Side chains at the interface of a minibinder for archaeal initiation factor 2 beta

A tyrosine in the target's first helix stood out at this site, its ring surrounded by leucine, isoleucine and tyrosine side chains from the binder. The target was archaeal translation initiation factor 2 subunit beta, or possibly one domain of it, and the binder was a three-helix protein of 77 residues. No binder here was made or tested; all structures and binding effects were predictions.

Target sequence: MAEEYDYNKLLEKARKQLPDKVFKHERLEMPKLSSLIEGNRTFVKRFTDATSIIRRDSKHVMKYLAKELGSQANMEGTSAVFQGKFGSYTINTKFAKYVDLYVLCTECKKPDTTLIKENRMTFVKCEACGAKKHVDEIK

Starting binder: GGDDDDSELFFFLFYDIQFSKFYKELYRIARKDKRKKYIRLFRNFKRFHRKFKRAIRREDFKEAERLFVKLVKILEQ

This is the structural model for those sequences.
């Protein structure tokens, strides 16, 4: 059946995305964003340190997070400040989505990538395996 | 060390994203193919996926690991 065939293909694809070993051996060393709610604003302290670890422009990451949170944001020194009250889990969930979309290579899953612009399009280029993937502009 | 919890948070959040993608596809299949096998797989995955998200939110990484293994086993059926 076509539906059963599609289901088996999905299972095969999901198994390829999961590690063969439990996470304590091959975890990605990505930063946790440290956030603090003060009034109707959320501060992500040392934001530029975190974005430097993933080798990304802080404004690009901040713009993505702001869009995902439905919020406005600005840089204050090394911190990103978002309008609204957002918990650490929410912010780190959106950050993990950014890394999945804009940082990890779809072929080798390594984070050794850069964003490049060619012909007004943005690509994620992997420095480990050479793969290149088109990604959507933020807004 | 205690800093290991920060690394484990990202690891589990990352795999929650992958499980969410798979959940959406399971839902589509369960709606179209009404065989009890696929409906049961969908219900089991949904139940443990919700528990997995809750464990991550509470930063209960031992429970998150246990649920991760269960979710992978469901995907292998």
């Amino acid at each position: 059946m076509a539906e059963e065939y599609d289901y088996n293909k999905l299972l095969e694809k999901a198994r390829k995305q999961l590690p063969d070993k439990v996470f304590k051996h091959e975890r990605l060393e990505m930063p946790k964003l440290s956030s603090l709610i003060e009034g109707n604003r959320t501060f992500v302290k040392r934001f530029t340190d975190a974005t430097s670890i993933i080798r990304r422009d802080s404004k690009h990451v901040m713009k993505y997070l702001a869009k995902e949170l439905g919020s406005q944001a600005n840089m204050e020194g090394t911190s990103a400040v978002f309008q609204g009250k957002f918990g650490s889990y929410t912010i780190n969930t959106k950050f993990a989505k950014y890394v999945d979309l804009y940082v990890l290579c779809t072929e080798c899953k390594k984070p050794d990538t850069t964003l490049i612009k060619e012909n007004r399009m943005t690509f994620v280029k992997c420095e480990a395996c050479g793969a290149k993937k088109h990604v959507d502009e933020i807004k | 060390g205690g800093d290991d919890d920060d690394s484990e948070l990202f690891f589990f959040l990352f795999y929650d994203i992958q499980f969410s993608k798979f959940y959406k596809e399971l839902y589509r299949i369960a709606r179209k193919d009404k065989r009890k096998k696929y409906i049961r797989l969908f219900r089991n995955f949904k139940r443990f996926h919700r528990k997995f998200k809750r464990a991550i939110r509470r930063e209960d990484f031992k429970e998150a690991e246990r649920l991760f293994v269960k979710l992978v086993k469901i995907l292998e059926q």

The binder's first helix supplied most of the starting interface, reaching from target Tyr7, past the loop around target Met30, to the target helix bearing Tyr89 and Asp100. Every substitution below was in the binder, and each mutant was compared with the baseline, meaning the best design up to that point.

1. Provided glutamate stood in place of Leu13 and methionine in place of Ile29, the binder's predicted hold loosened sharply. Leu13 had rested against target Tyr89, Asn92 and Thr93, and Ile29 against target Tyr7 and Leu10. The mutant could not be placed reliably on the target. Burying a charge at position 13 was a plausible cause, although the two effects could not be separated. The starting design remained the baseline.

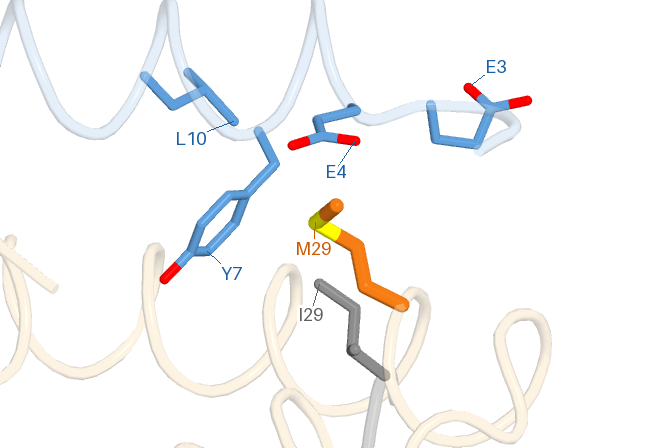
Methionine (orange) in place of binder Ile29 (gray), with target Glu3, Glu4, Tyr7 and Leu10 in blue. Each close-up shows one of several predicted models, with close polar atoms joined by dashes; the discussion ignores those that don't recur across predictions.

2. Where isoleucine was put in place of Phe10, alanine in place of Glu25 and tyrosine in place of His49, computed affinity slipped. Phe10 had covered a hydrophobic patch of target Leu28, Met30, Ala96 and Val99. Glu25 had touched target Leu10, while His49 had no consistent partner. Isoleucine may have filled the patch poorly, but there was no trustworthy complex to confirm it, and all three were dropped.

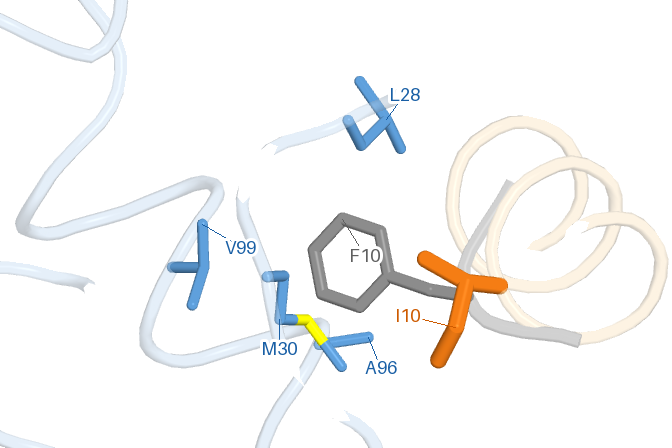
Isoleucine in place of binder Phe10, with target Leu28, Met30, Ala96 and Val99.

3. Once phenylalanine was in place of Tyr38, the binder was predicted to bind about as before. Either ring, projecting from the second helix, lay against target Tyr7, suggesting that the hydroxyl contributed little. The baseline kept its tyrosine.

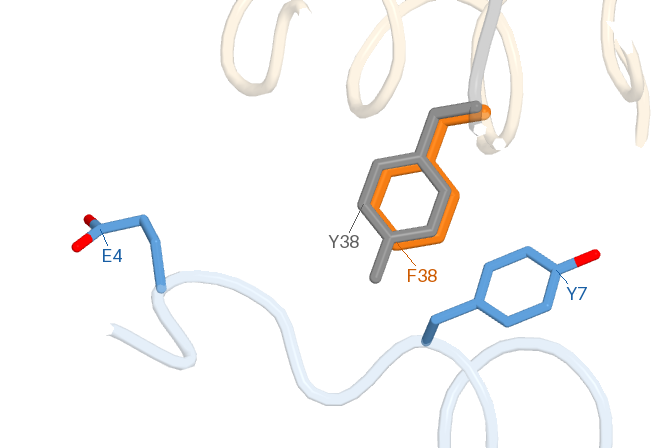
Phenylalanine in place of binder Tyr38, beside target Glu4 and Tyr7.

4. Alanine in place of Ser7, with leucine in place of Phe14, likely made a tighter binder, going by the prediction. Ser7 had grazed target Leu28, and alanine lightly brushed target Arg27, Leu28 and Met30. Phe14 had met target Asp100 and Leu104, whereas leucine met Ala96, Val99 and Leu104. Leucine may have suited that aliphatic surface, and alanine generally stabilizes helices, but neither could be credited alone. Both entered the baseline.

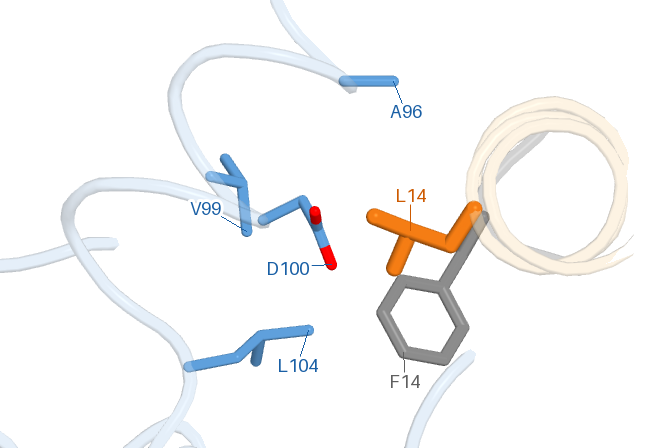
Leucine in place of binder Phe14, with target Ala96, Val99, Asp100 and Leu104.

5. With serine present in place of Asp33, the modelled hold tightened. The aspartate, in the loop after the first helix, had sat close to target Glu3, bringing like charges together. Serine kept the contact without the charge, so relief of repulsion was the likely benefit. Binder Phe12 also picked up target Val22, and binder Leu13 reached target Ala96. The serine was carried forward.

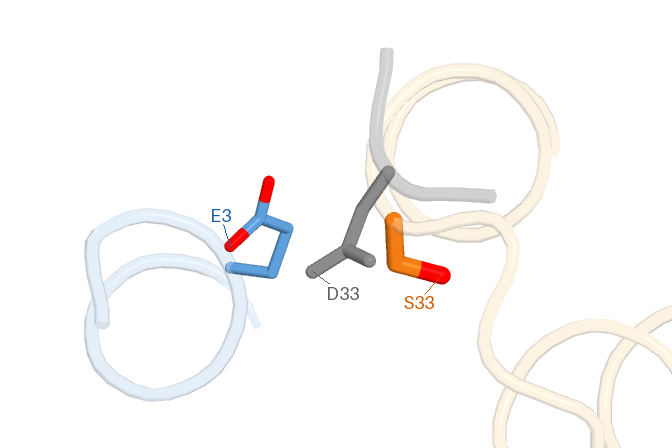
Serine in place of binder Asp33, next to target Glu3.

6. When asparagine went in place of Ile56, predicted affinity fell. Both residues only skimmed target Tyr89 from the second helix, but binder Phe12 lost target Val22 and binder Leu13 lost target Thr93. The isoleucine may have supported the binding helix in a way a polar side chain could not, and it was retained.

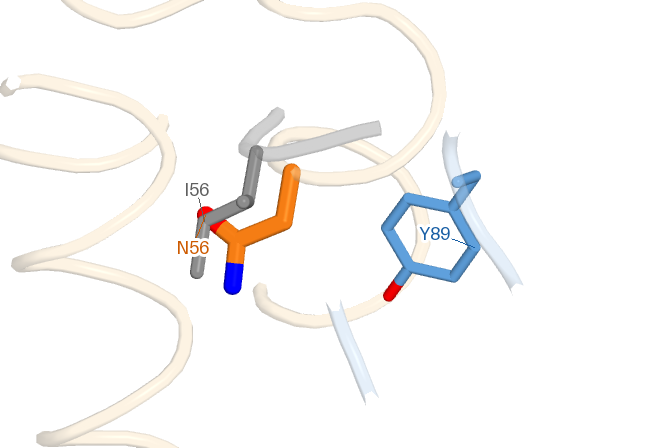
Asparagine in place of binder Ile56, near target Tyr89.

7. Once it carried asparagine in place of Arg57, the binder was expected to bind more loosely. Contact with target Tyr89 survived, though a short amide probably covered the ring less well than arginine. Elsewhere, binder Glu8 gained a salt bridge to target Arg27, binder Lys21 lost its bridge to target Asp100, and binder Phe12 and Leu14 shed some packing. Arginine stayed.

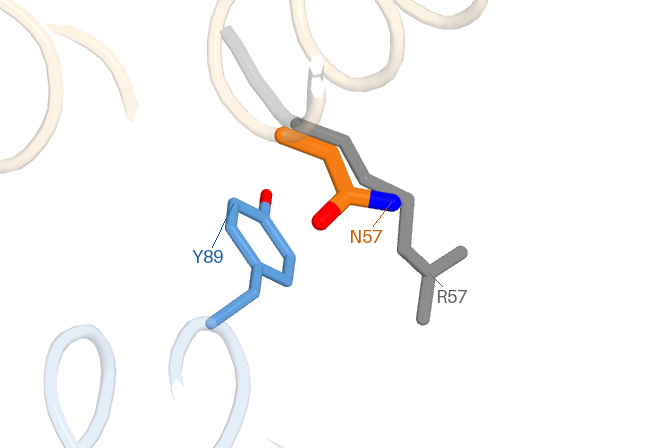
Asparagine in place of binder Arg57, beside target Tyr89.

8. Methionine in place of Leu13 gave what was computed to be a looser binder than the baseline. It still reached target Tyr89, Asn92 and Thr93, but no longer Ala96, and new contacts from binder Glu8 and Phe11 evidently did not compensate. Since both side chains are hydrophobic, leucine's shape seemed to matter. The mutant was set aside.

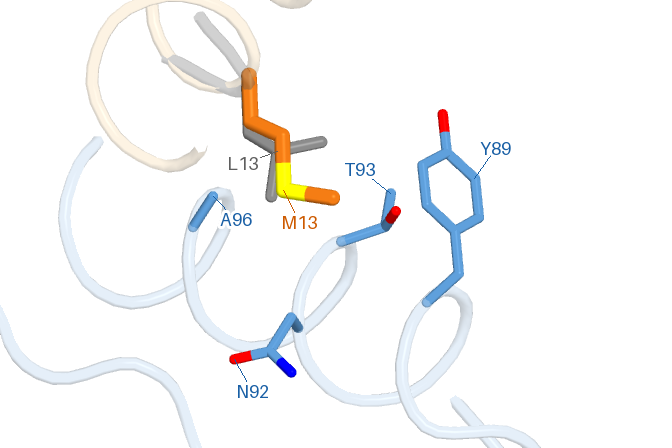
Methionine in place of binder Leu13, with target Tyr89, Asn92, Thr93 and Ala96.

9. Provided serine was in place of Leu9 and aspartate in place of Phe12, the predicted grip weakened greatly. Leu9 had lain along target Lys32 and Asn92, and Phe12 against target Val22. No dependable arrangement emerged for the mutant. Both substitutions stripped hydrophobic surface from the first helix, so either might have been responsible, and neither was kept.

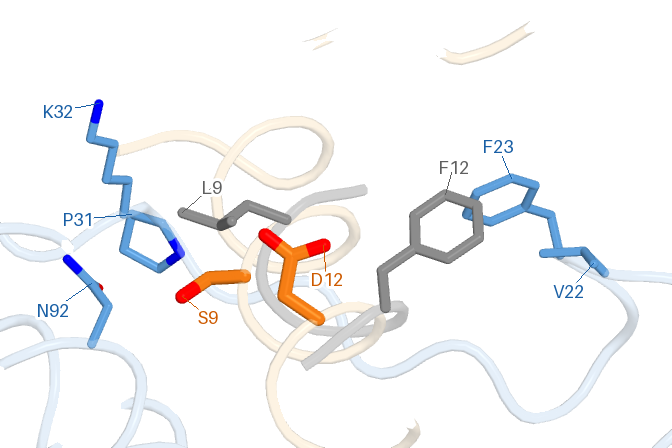
Serine and aspartate in place of binder Leu9 and Phe12, laid onto the earlier design's pose, with target Val22, Phe23, Lys32 and Asn92.

10. Where tyrosine was put in place of Leu9 and leucine in place of Phe22, computed affinity was roughly preserved. Tyrosine kept the contacts with target Lys32 and Asn92. Phe22 had spanned target Leu10, Lys13, Ala14 and Leu18, while the smaller leucine reached only Ala14. The substitutions could have been individually neutral or could have cancelled out. The baseline did not change.

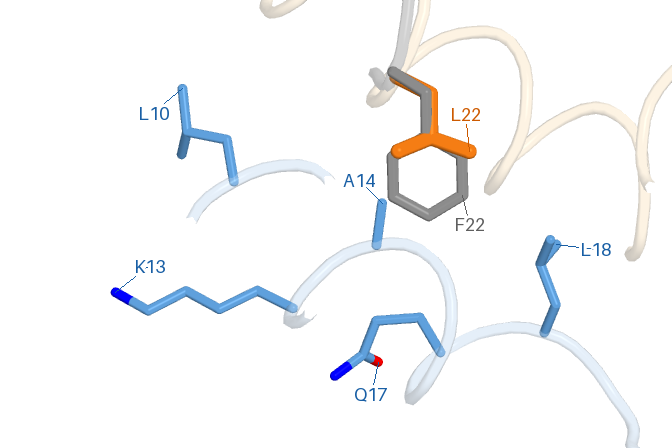
Leucine in place of binder Phe22, with target Leu10, Lys13, Ala14 and Leu18.

11. Once glutamine was in place of both Asp4 and Phe10, and glycine in place of Arg57, the binder was predicted to bind far more loosely. Asp4 had lacked a steady partner, but Phe10 had nestled among target Leu28, Met30, Phe95, Ala96 and Val99, a poor setting for an amide. Glycine removed a side chain from target Tyr89 and may have destabilized the binder's second helix. These remained inferences, as the mutant's position was uncertain, and it was discarded.

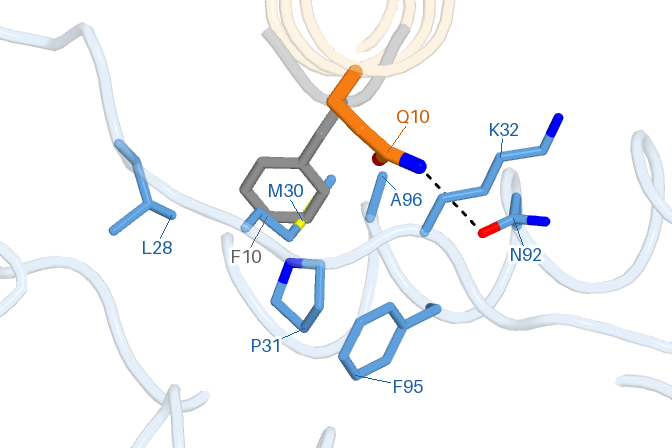
Glutamine in place of binder Phe10, with target Leu28, Met30, Phe95 and Ala96.

12. Tryptophan in place of Ile56 likely made a much looser binder, according to the modelling. Isoleucine had only just reached target Tyr89, and the mutant yielded no convincing complex. Taken with the asparagine result, this suggested a space suited to a medium-sized hydrophobic residue, perhaps for the binder's own packing. Isoleucine stayed.

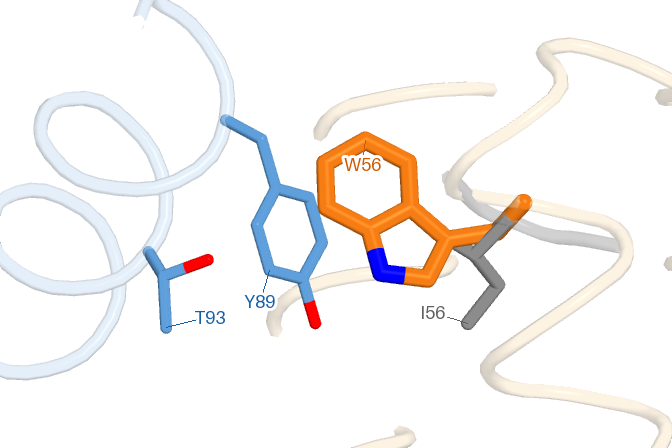
Tryptophan in place of binder Ile56, near target Tyr89 and Thr93.

13. With histidine present in place of Ile17, the expected hold slackened severely. Isoleucine had fitted against target Ala96, Lys97 and Asp100, where helix met helix. A flat, polar ring probably fitted that spot badly, although no reliable structure showed how. The substitution was rejected.

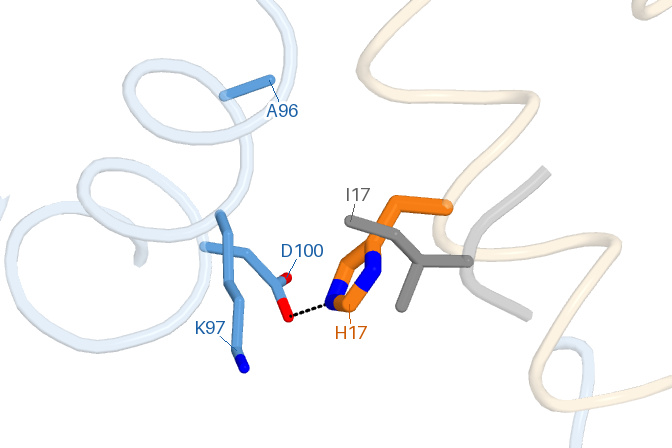
Histidine in place of binder Ile17, facing target Ala96, Lys97 and Asp100.

14. When tyrosine went in place of Glu76, predicted affinity stayed about level. Glutamate, at the end of the third helix, had scarcely reached target Tyr7 and Leu11. Tyrosine lay across target Leu11, Ala14 and Arg15 and hydrogen-bonded to the Arg15 backbone. However, binder Leu13 lost target Tyr89 and binder Lys21 lost its bridge to target Asp100, possibly offsetting the gain. The baseline kept glutamate.

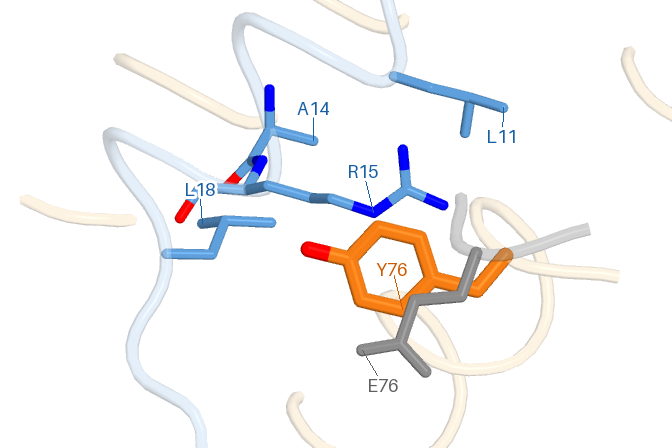
Tyrosine in place of binder Glu76, with target Leu11, Ala14, Arg15 and Leu18.

15. Once it had valine in place of Lys53 and alanine in place of Leu75, the binder was computed to bind much more weakly. Lys53 had been marginally in touch with target Tyr89, and Leu75 had made a backbone hydrogen bond to target Tyr7. Those contacts hardly explained so large a loss, and the mutant's placement was unresolved. The binder's own fold may have suffered. Neither substitution went forward.

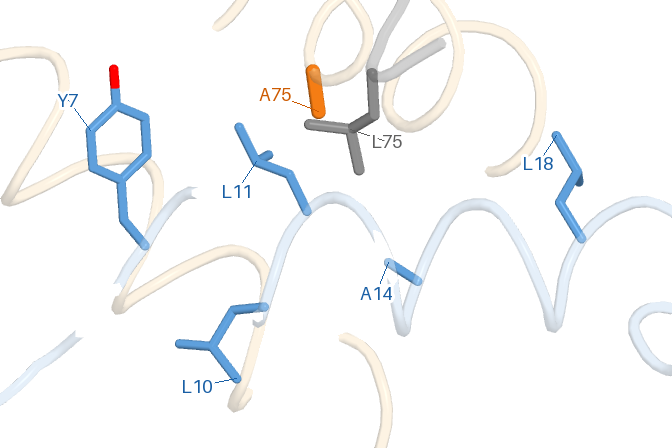
Alanine in place of binder Leu75, with target Tyr7, Leu10, Leu11 and Ala14.

16. Tyrosine in place of Leu9, this time alone, was predicted to make a tighter binder. Its partners were still target Lys32 and Asn92, and the broader ring may have covered them more fully. The gain came even though binder Leu13 lost target Thr93 and binder Lys21 lost its bridge to target Asp100. Tyrosine joined the baseline, and the result implied that leucine at position 22 had cancelled its benefit in mutant 10.

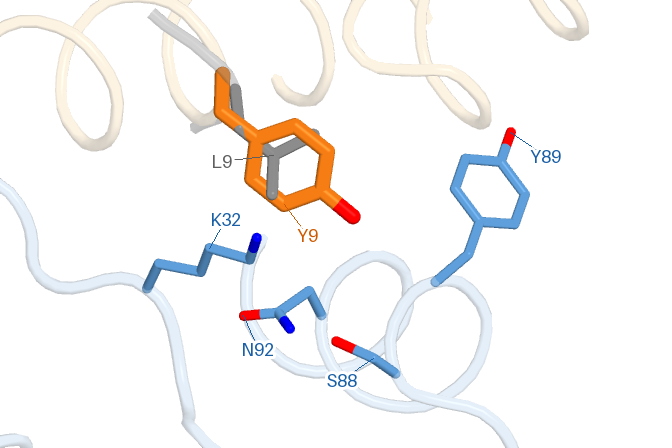
Tyrosine in place of binder Leu9, with target Lys32, Ser88, Tyr89 and Asn92.

17. Provided isoleucine stood in place of Leu13, the modelled hold loosened drastically. Both isomers touched target Tyr89, Asn92 and Ala96, so the contacts offered no explanation. Branching closer to the backbone may have strained the fit, in keeping with the shape preference that methionine had suggested. Leucine was retained.

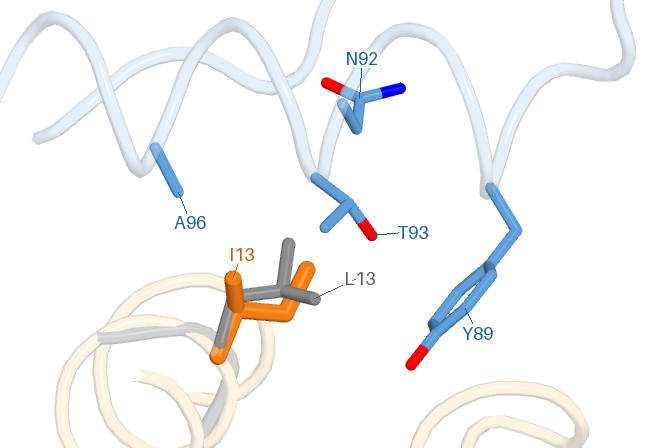
Isoleucine in place of binder Leu13, with target Tyr89, Asn92, Thr93 and Ala96.

18. Where glutamate was put in place of Asp4, methionine in place of Phe10 and valine in place of Ile17, predicted affinity climbed. Glutamate came just within reach of target Arg27. Methionine kept target Met30 but exchanged target Phe95, Ala96 and Val99 for Lys32 and Asn92, while valine retained target Ala96, Lys97 and Asp100. Binder Gln18 regained a hydrogen bond and binder Lys21 a salt bridge to target Asp100, and binder Lys32 paired with target Asp6. Slimmer side chains may have let the helix settle better, but no single substitution could take the credit. All three were kept.

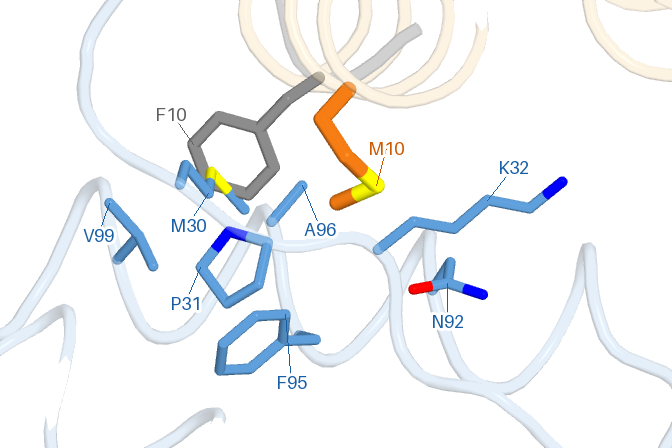
Methionine in place of binder Phe10, with target Met30, Lys32, Asn92 and Phe95.

Mutant 18 was the best design overall, predicted to bind far better than the start. Its new residues were Glu4, Ala7, Tyr9, Met10, Leu14, Val17 and Ser33.

Final binder: GGDEDDAEYMFFLLYDVQFSKFYKELYRIARKSKRKKYIRLFRNFKRFHRKFKRAIRREDFKEAERLFVKLVKILEQ

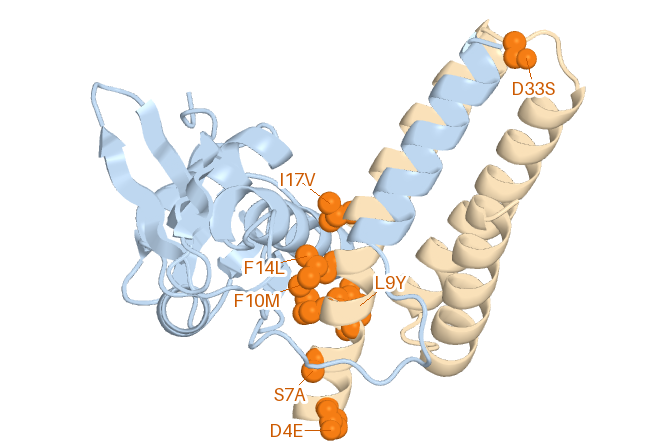
The final complex, with the target pale blue, the binder pale orange and side chains that differ from the start as orange spheres.

The predictions favored a well-fitted hydrophobic face on the binder's first helix. The clearest preferences were tyrosine at position 9 against target Lys32 and Asn92, leucine at 13 against target Tyr89 and Asn92, and phenylalanine at 22 across the target's first helix. Methionine at 10, leucine at 14 and valine at 17 were favored only as parts of combinations. Around that face, the predictions preferred uncharged serine at 33 beside target Glu3, isoleucine at 56 and arginine at 57 near target Tyr89, and accepted either tyrosine or phenylalanine at 38 against target Tyr7.

They argued against methionine or isoleucine at binder position 13, histidine at 17, aspartate at 33, a polar or very bulky residue at 56, and a short one at 57. On the weaker evidence of combined substitutions, they also discouraged small polar or charged residues at 9, 10, 12 and 13, and trimming binder Leu75.